# Nanobody mutations against a cholesterol transport system auxiliary component

The target is the cholesterol transport system auxiliary component from Tepidamorphaceae.

Target sequence: MLACVLMVGGCALGAKPAPATFDLAAPRSVPGSGSTSIQFAVTEPTVVGALNSERIVVRPAPAAITYLSGAQWSDRAPKLVQARLIDTFRNSGRVRSVGMPGGAVVNDIGLVTDLQDFHIDAQQGIAVVTIAVRIVSDQSGRVIASRTFTASTPISGSRAEDMVAALNASFDKVATDLVVWTLDRI

Starting nanobody, numbered sequentially along the chain: QVQLVESGGGSVQAGGSLRLSCAASGVTFSLYNMGWFRQAPGKQREFVAAITRSGGSTYYADSVKGRFTITRDNAKNTMYLQMDSLKPEDTAVYYCNAPRIDLEGELHDYWGQGTQVTVSS

Modelled complex:
């Protein structure tokens, strides 16, 4: 047993703690009233490679990219954002049918999104979320409307949960504004 | 060794003003975003204000917006919080904070010891 512990300090060394894993929460409510019978899907956001992972992106300087040490998202960032946008539409109480592409429902429109920012800007001490959206007619393939939404939130502390809280606050504002804007047009 | 030292706390009547200072040593001050936090007895520490390393952007909690002003003087390695129109609800220990995320993604966090602000009705 002592020899196993000394020689297999590797057993203890091989059992590193998992990174802290964080979820992203959708806004619980969205302003506005009325409902739409339009059936629509929200596509997974297009992203650049740095955002296409479970890692939390940090910009320590304008031209530099790194990842928050010891922390990760619960899924790839674009998938998580897609799911939370769908949840935000559902939480509005104004939507009969919203989901991912390729479900059992026939969609009237698609929301095509681009996740442009989803990171900590360490130089400015803010969490930045930027999502561009296009409303696309499924029947004609034409863009009905488009808009870019951005928000930033100051980081209040240095722990991973403080970074995530700031990112979630920026996401809440972007998601709320995106959903209100979209529902006003469909 | 990084040290942050707050000063300027004290007791004041409601409607009065105080100015807090945070002096930094052991660091290149201009590399740090800076902030003020406060903690009332029995409550969690809460964000008050923040200022970017260049001084180009400032951020405030809703509860203090329009009454408090954060500034910095990088030549003096000092950050300030001007607190006007003080209310009893502003009573707390005020902390200076200097967070940083380095090029390796590591979190560094420096706090002062705090300075007491008491606002009587």
């Amino acid at each position: 047993m002592l020899a196993c512990v000394l020689m297999v300090g590797g057993c203890a060394l091989g059992a590193k703690p998992a990174p802290a894993t964080f979820d992203l929460a959708a806004p619980r409510s969205v302003p506005g009233s009325g409902s739409t019978s339009i059936q629509f899907a929200v596509t997974e956001p297009t992203v650049v490679g740095a955002l296409n992972s479970e890692r939390i992106v940090v910009r320590p300087a304008p031209a530099a990219i790194t990842y928050l040490s010891g922390a990760q998202w619960s899924d790839r960032a674009p998938k998580l954002v897609q799911a939370r946008l769908i949840d935000t539409f559902r939480n509005s109480g104004r939507v009969r049918s919203v989901g991912m592409p390729g479900g059992a429902v026939v969609n009237d429109i698609g929301l095509v999104t681009d996740l442009q920012d989803f990171h900590i800007d360490a130089q400015q001490g803010i969490a930045v979320v930027t999502i561009a959206v296009r409303i696309v007619s499924d029947q004609s393939g034409r863009v009905i409307a488009s808009r870019t939404f951005t928000a930033s939130t100051p980081i209040s502390g240095s722990r991973a949960e403080d970074m995530v809280a700031a990112l979630n606050a920026s996401f809440d504002k972007v998601a709320t504004d995106l959903v209100v804007w979209t529902l006003d047009r469909i | 060794q990084v040290q942050l030292v707050e000063s300027g706390g004290g007791s004041v009547q409601a409607g009065g003003s105080l100015r807090l200072s945070c002096a930094a040593s052991g660091v290149t001050f201009s590399l740090y975003n800076m902030g003020w936090f406060r903690q009332a007895p029995g409550k969690q520490r809460e964000f008050v204000a923040a200022i970017t390393r260049s001084g180009g952007s400032t951020y405030y909690a809703d509860s203090v917006k329009g009454r408090f002003t954060i500034t910095r003087d990088n030549a003096k390695n000092t950050m300030y919080l001007q607190m006007d129109s003080l209310k009893p609800e502003d009573t707390a220990v005020y902390y200076c904070n200097a967070p940083r995320i380095d090029l390796e993604g590591e979190l560094h966090d420096y706090w002062g010891q705090g300075t007491q602000v008491t606002v009587s009705s």

All structures here are computer models, and the effects on binding are predicted from their interfaces rather than measured.

## CDR3 and CDR2 near target residues 154–163

The first variant combines Leu107Tyr and Asp109Gln. Bottom line: much poorer predicted binding. In the starting CDR3, Leu107 nestles among target Leu68, Ser158, Arg159 and Met163, while Asp109 hydrogen-bonds to Ser158. The variant has no reliable pose, so crowding by tyrosine and loss of the aspartate's bond are both only possibilities.

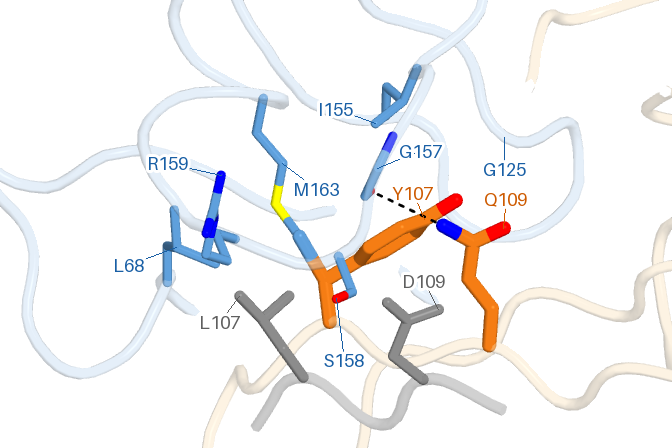
Leu107Tyr and Asp109Gln near target Leu68, Ser158, Arg159 and Met163, with old side chains gray, new ones orange and target residues blue. Throughout, dashed lines are the polar contacts of just the one model drawn; only those that persist from model to model count as bonds in the text.

With Tyr59Ile in CDR2, predicted affinity decreases. The tyrosine lies against target Ile126 and Pro154. Isoleucine may be too short to replace that ring, though the model cannot place this variant confidently. The starting design remains the parent sequence.

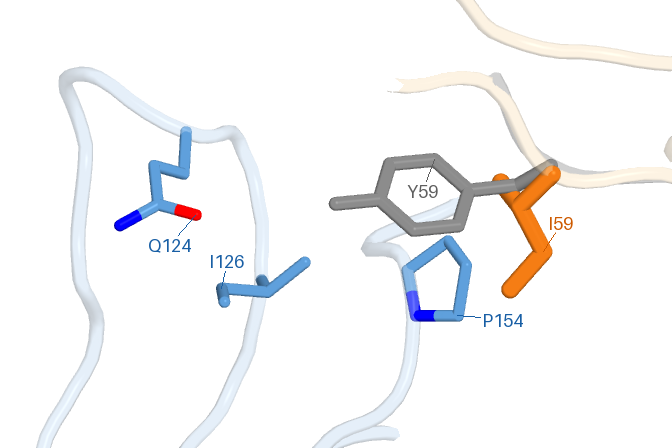
Tyr59Ile, laid onto the earlier pose, beside target Gln124, Ile126 and Pro154.

Were the binder to take on Pro99Tyr in CDR3, the predicted result would be a large improvement. Proline only grazes target Gly157 and Ser158, whereas tyrosine packs against Ser158 and Met163, probably filling unused space. Binder Asn97 also gains a hydrogen bond to target Ser158, although binder Leu107 loses touch with target Leu68. This becomes the parent sequence.

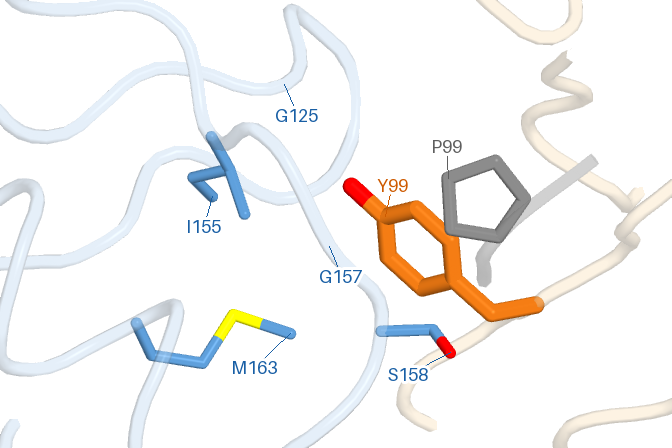
Pro99Tyr near target Gly157, Ser158 and Met163.

## Around the target's Gln124 loop

Given Thr52Ser and Ser57Met in CDR2, predicted binding rises. Position 52 touches target Gln124 before and after, while position 57 trades a hydrogen bond to that glutamine for packing. An exposed hydrogen bond is often worth little, which could explain why the trade is affordable, but neither mutation can be credited alone. Both carry forward.

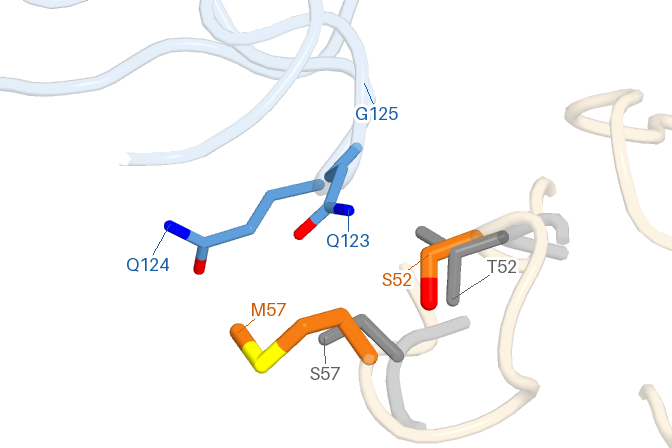
Thr52Ser and Ser57Met beside target Gln123, Gln124 and Gly125.

Bottom line on Met57Ser with Tyr99Lys: far weaker predicted binding. The parent's Met57 rests on target Gln124 and its Tyr99 on Ser158 and Met163, but the variant yields no trustworthy pose. Earlier designs tolerate Ser57, so I suspect the charged lysine replacing a ring beside methionine, though this pair cannot prove it.

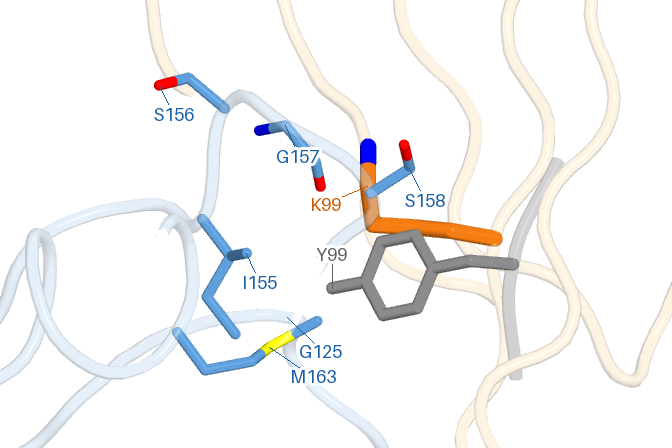
Tyr99Lys near target Ile155, Ser158 and Met163.

In the event of Ser52Gln, affinity is expected to decrease. Glutamine keeps serine's contact with target Gln124 and adds a hydrogen bond to its backbone, but binder Met57 loses its packing there. The longer side chain may crowd its neighbors.

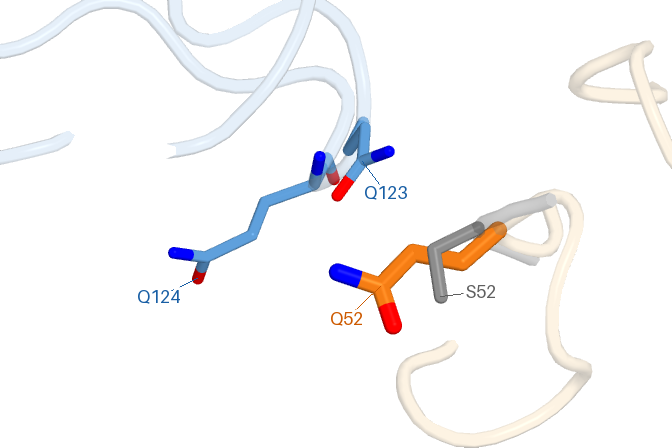
Ser52Gln beside target Gln123 and Gln124.

Were the binder to take on Ser52Arg, the modelled result would be a large loss of binding. Arginine reaches past Gln124 to target Gly125 and hydrogen-bonds to both backbones. Binder Ile101 gains contact with target Ala122, while binder Tyr59 loses its bond to the Gln124 backbone. The new bonds apparently cannot pay for fitting so much bulk and charge here.

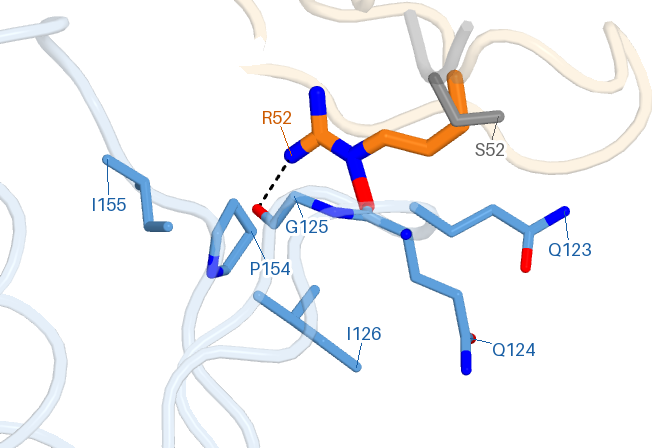
Ser52Arg near target Gln124, Gly125, Ile126 and Pro154.

## The surface around target Met163 and Ala122

Predicted binding, given Leu107Ile, rises. The parent's leucine touches target Arg159 and Met163; isoleucine keeps both and adds Leu68 and Ala160. Binder Ile101 also picks up target Ala122. The two side chains are the same size, so the earlier branch point probably just suits this hydrophobic patch better. Ile107 joins the parent sequence.

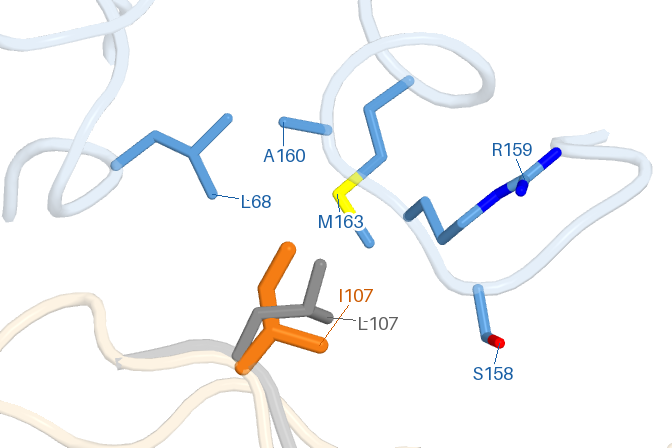
Leu107Ile among target Leu68, Arg159, Ala160 and Met163.

Bottom line on Asn33Ile in CDR1 with Tyr99Trp: improved predicted binding. Asn33's hydrogen bond to the backbone of target Ala122 gives way to isoleucine packing along Ala122 through Gly125. Tryptophan keeps tyrosine's contacts and adds target Ala122, Gly125 and Ile155. Binder Arg53 gains hydrogen bonds to the backbones of target Pro60 and Gln123, while binder Asn97 loses its bond to target Ser158.

Broader nonpolar coverage plausibly explains the gain, but the two contributions cannot be separated. Both mutations are kept.

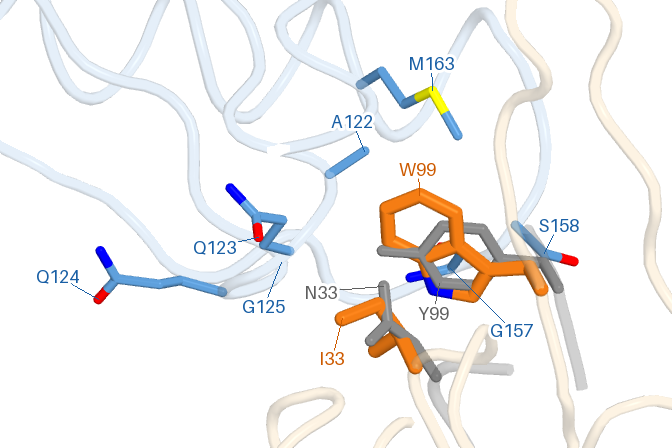
Asn33Ile and Tyr99Trp near target Ala122, Gln124, Gly125, Ser158 and Met163.

## Contacts along the target's loops

With Ser52Ala, affinity is expected to stay about the same. Alanine touches target Gln124 just as serine does, suggesting that small size matters more here than the hydroxyl. The parent sequence keeps Ser52.

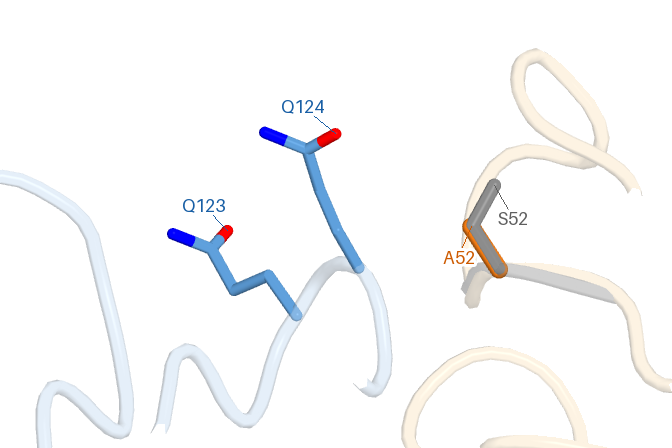
Ser52Ala beside target Gln123 and Gln124.

Were the binder to take on Gly105Ile in CDR3, predicted binding would fall sharply. Glycine makes a backbone-to-backbone hydrogen bond with target Ser69. Isoleucine loses it and instead packs along target Thr66 through Ser69. Binder Ile107 gains target Ser158, but binder Ile33, Phe37 and Arg53 lose contacts with target Ala122, Gly157 and Pro60, respectively. Glycine's flexibility and lack of a side chain probably allow the close backbone approach.

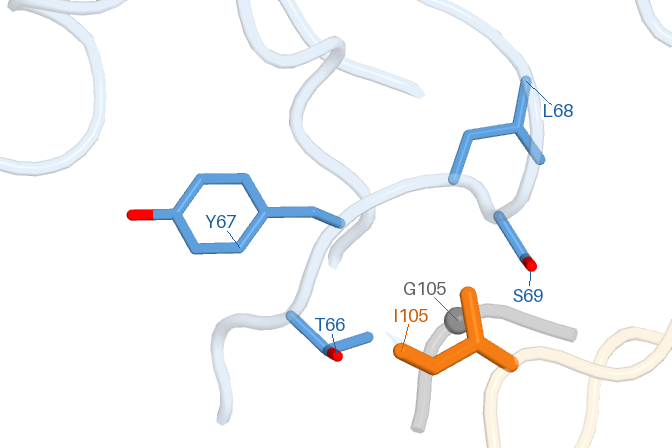
Gly105Ile against target Thr66, Tyr67, Leu68 and Ser69.

Given Ser52Thr and Tyr59Thr, predicted binding drops. Position 52 still touches target Gln124. Thr59 retains target Pro154 but loses tyrosine's packing on Ile126 and its bond to the Gln124 backbone, and binder Ile33 loses much of its hold on that loop. Losing the ring would fit the Tyr59Ile result, though Thr52 may contribute.

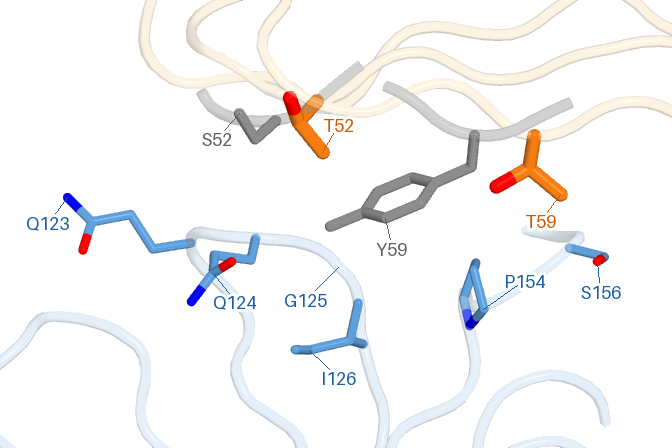
Ser52Thr and Tyr59Thr near target Gln124, Ile126 and Pro154.

Bottom line on Ile101Phe with Leu103Arg in CDR3: poorer predicted binding. Phenylalanine keeps isoleucine's contacts with target Val58, Ala122 and Met163 and adds Leu68 and Ile120. Arginine preserves the backbone bond to target Thr66 but gives up leucine's packing on Pro60. Binder Ile33 and Trp99 both lose target Ala122, and binder Arg53 loses its bond to Pro60. The ring may push its neighbors away, or the leucine may simply be missed.

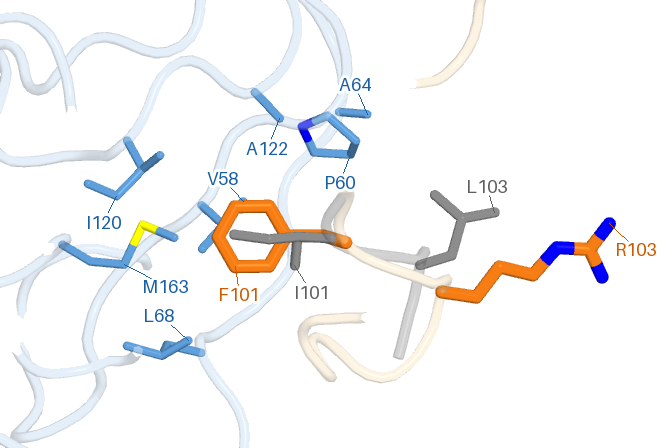
Ile101Phe and Leu103Arg near target Val58, Pro60, Leu68, Ile120, Ala122 and Met163.

With Arg53Asn in CDR2, predicted affinity stays roughly put. Asparagine loses the hydrogen bond to the backbone of target Pro60 but keeps both the packing and the backbone-to-backbone bond with Gln123. The Pro60 bond therefore looks dispensable. Arg53 stays in the parent sequence.

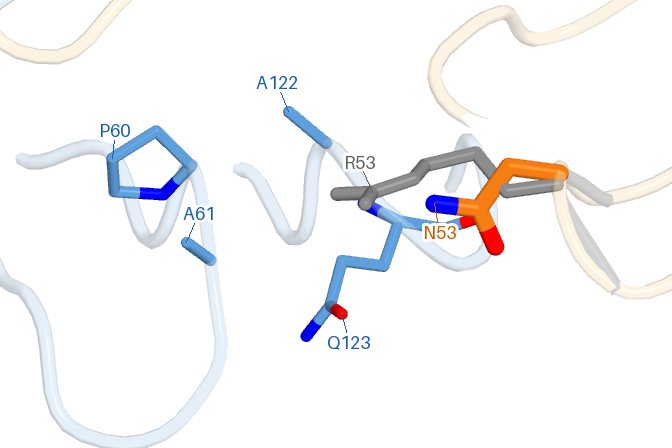
Arg53Asn near target Pro60, Ala122 and Gln123.

Were the binder to take on Ile33Arg and Gly105Leu, the expected result would be a large loss of binding. Arg33 hydrogen-bonds to the backbones of target Gly125 and Ile155 but gives up isoleucine's contacts with Ala122 and Gln123. Leu105 touches target Thr66 and loses the Ser69 bond. The whole pose shifts, with binder Phe47 moving from target Ser156 to Pro154. This echoes Gly105Ile, although the arginine may also be responsible.

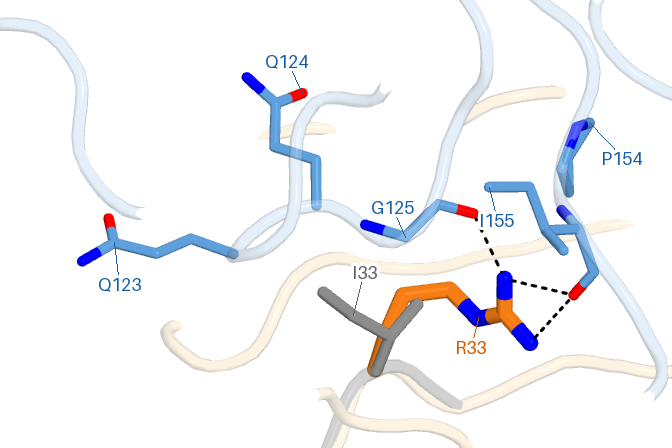
Ile33Arg, with the old binder laid onto the new pose, near target Gln124, Gly125 and Ile155.

Predicted binding, given Tyr59Phe, stays about level. Phenylalanine cannot hydrogen-bond to the backbone of target Gln124, but it still covers Ile126 and Pro154, and binder Met57 regains contact with Gln124. Together with the isoleucine and threonine variants, this suggests that the ring matters more than its hydroxyl. The parent sequence keeps Tyr59.

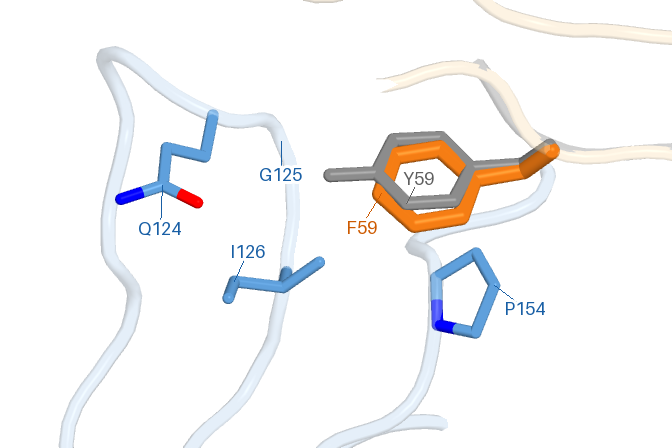
Tyr59Phe beside target Gln124, Ile126 and Pro154.

## The whole interface

The best design carries Asn33Ile, Thr52Ser, Ser57Met, Pro99Trp and Leu107Ile. It is predicted to bind far better than the start, with a confidently modelled interface.

Final sequence: QVQLVESGGGSVQAGGSLRLSCAASGVTFSLYIMGWFRQAPGKQREFVAAISRSGGMTYYADSVKGRFTITRDNAKNTMYLQMDSLKPEDTAVYYCNAWRIDLEGEIHDYWGQGTQVTVSS

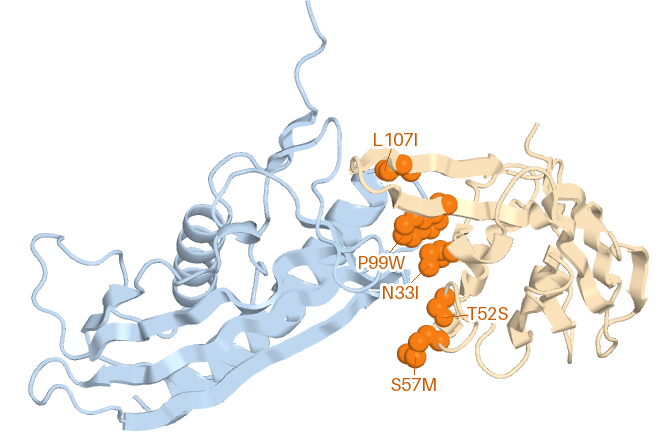
The final complex, with the target pale blue, the binder pale orange and side chains that differ from the start as orange spheres.

The predictions favor hydrophobic packing around target Met163 and Ala122: a large aromatic at binder position 99, isoleucine at 107, and the original Ile101 and Leu103 alongside. Ile33 suits the target's Ala122–Gly125 loop, though its benefit is only seen together with Trp99. Binder position 59 needs a ring over target Ile126 and Pro154, and either tyrosine or phenylalanine serves. Binder Asp109 keeps its bond to target Ser158, but is never tested alone.

The models also favor a small serine or alanine at binder position 52, against target Gln124, and glycine at 105 for the backbone bond to target Ser69. Avoid bulk at either position, even when it adds contacts or hydrogen bonds, and be wary of putting charged side chains in place of the hydrophobic ones at binder positions 33, 99 and 103.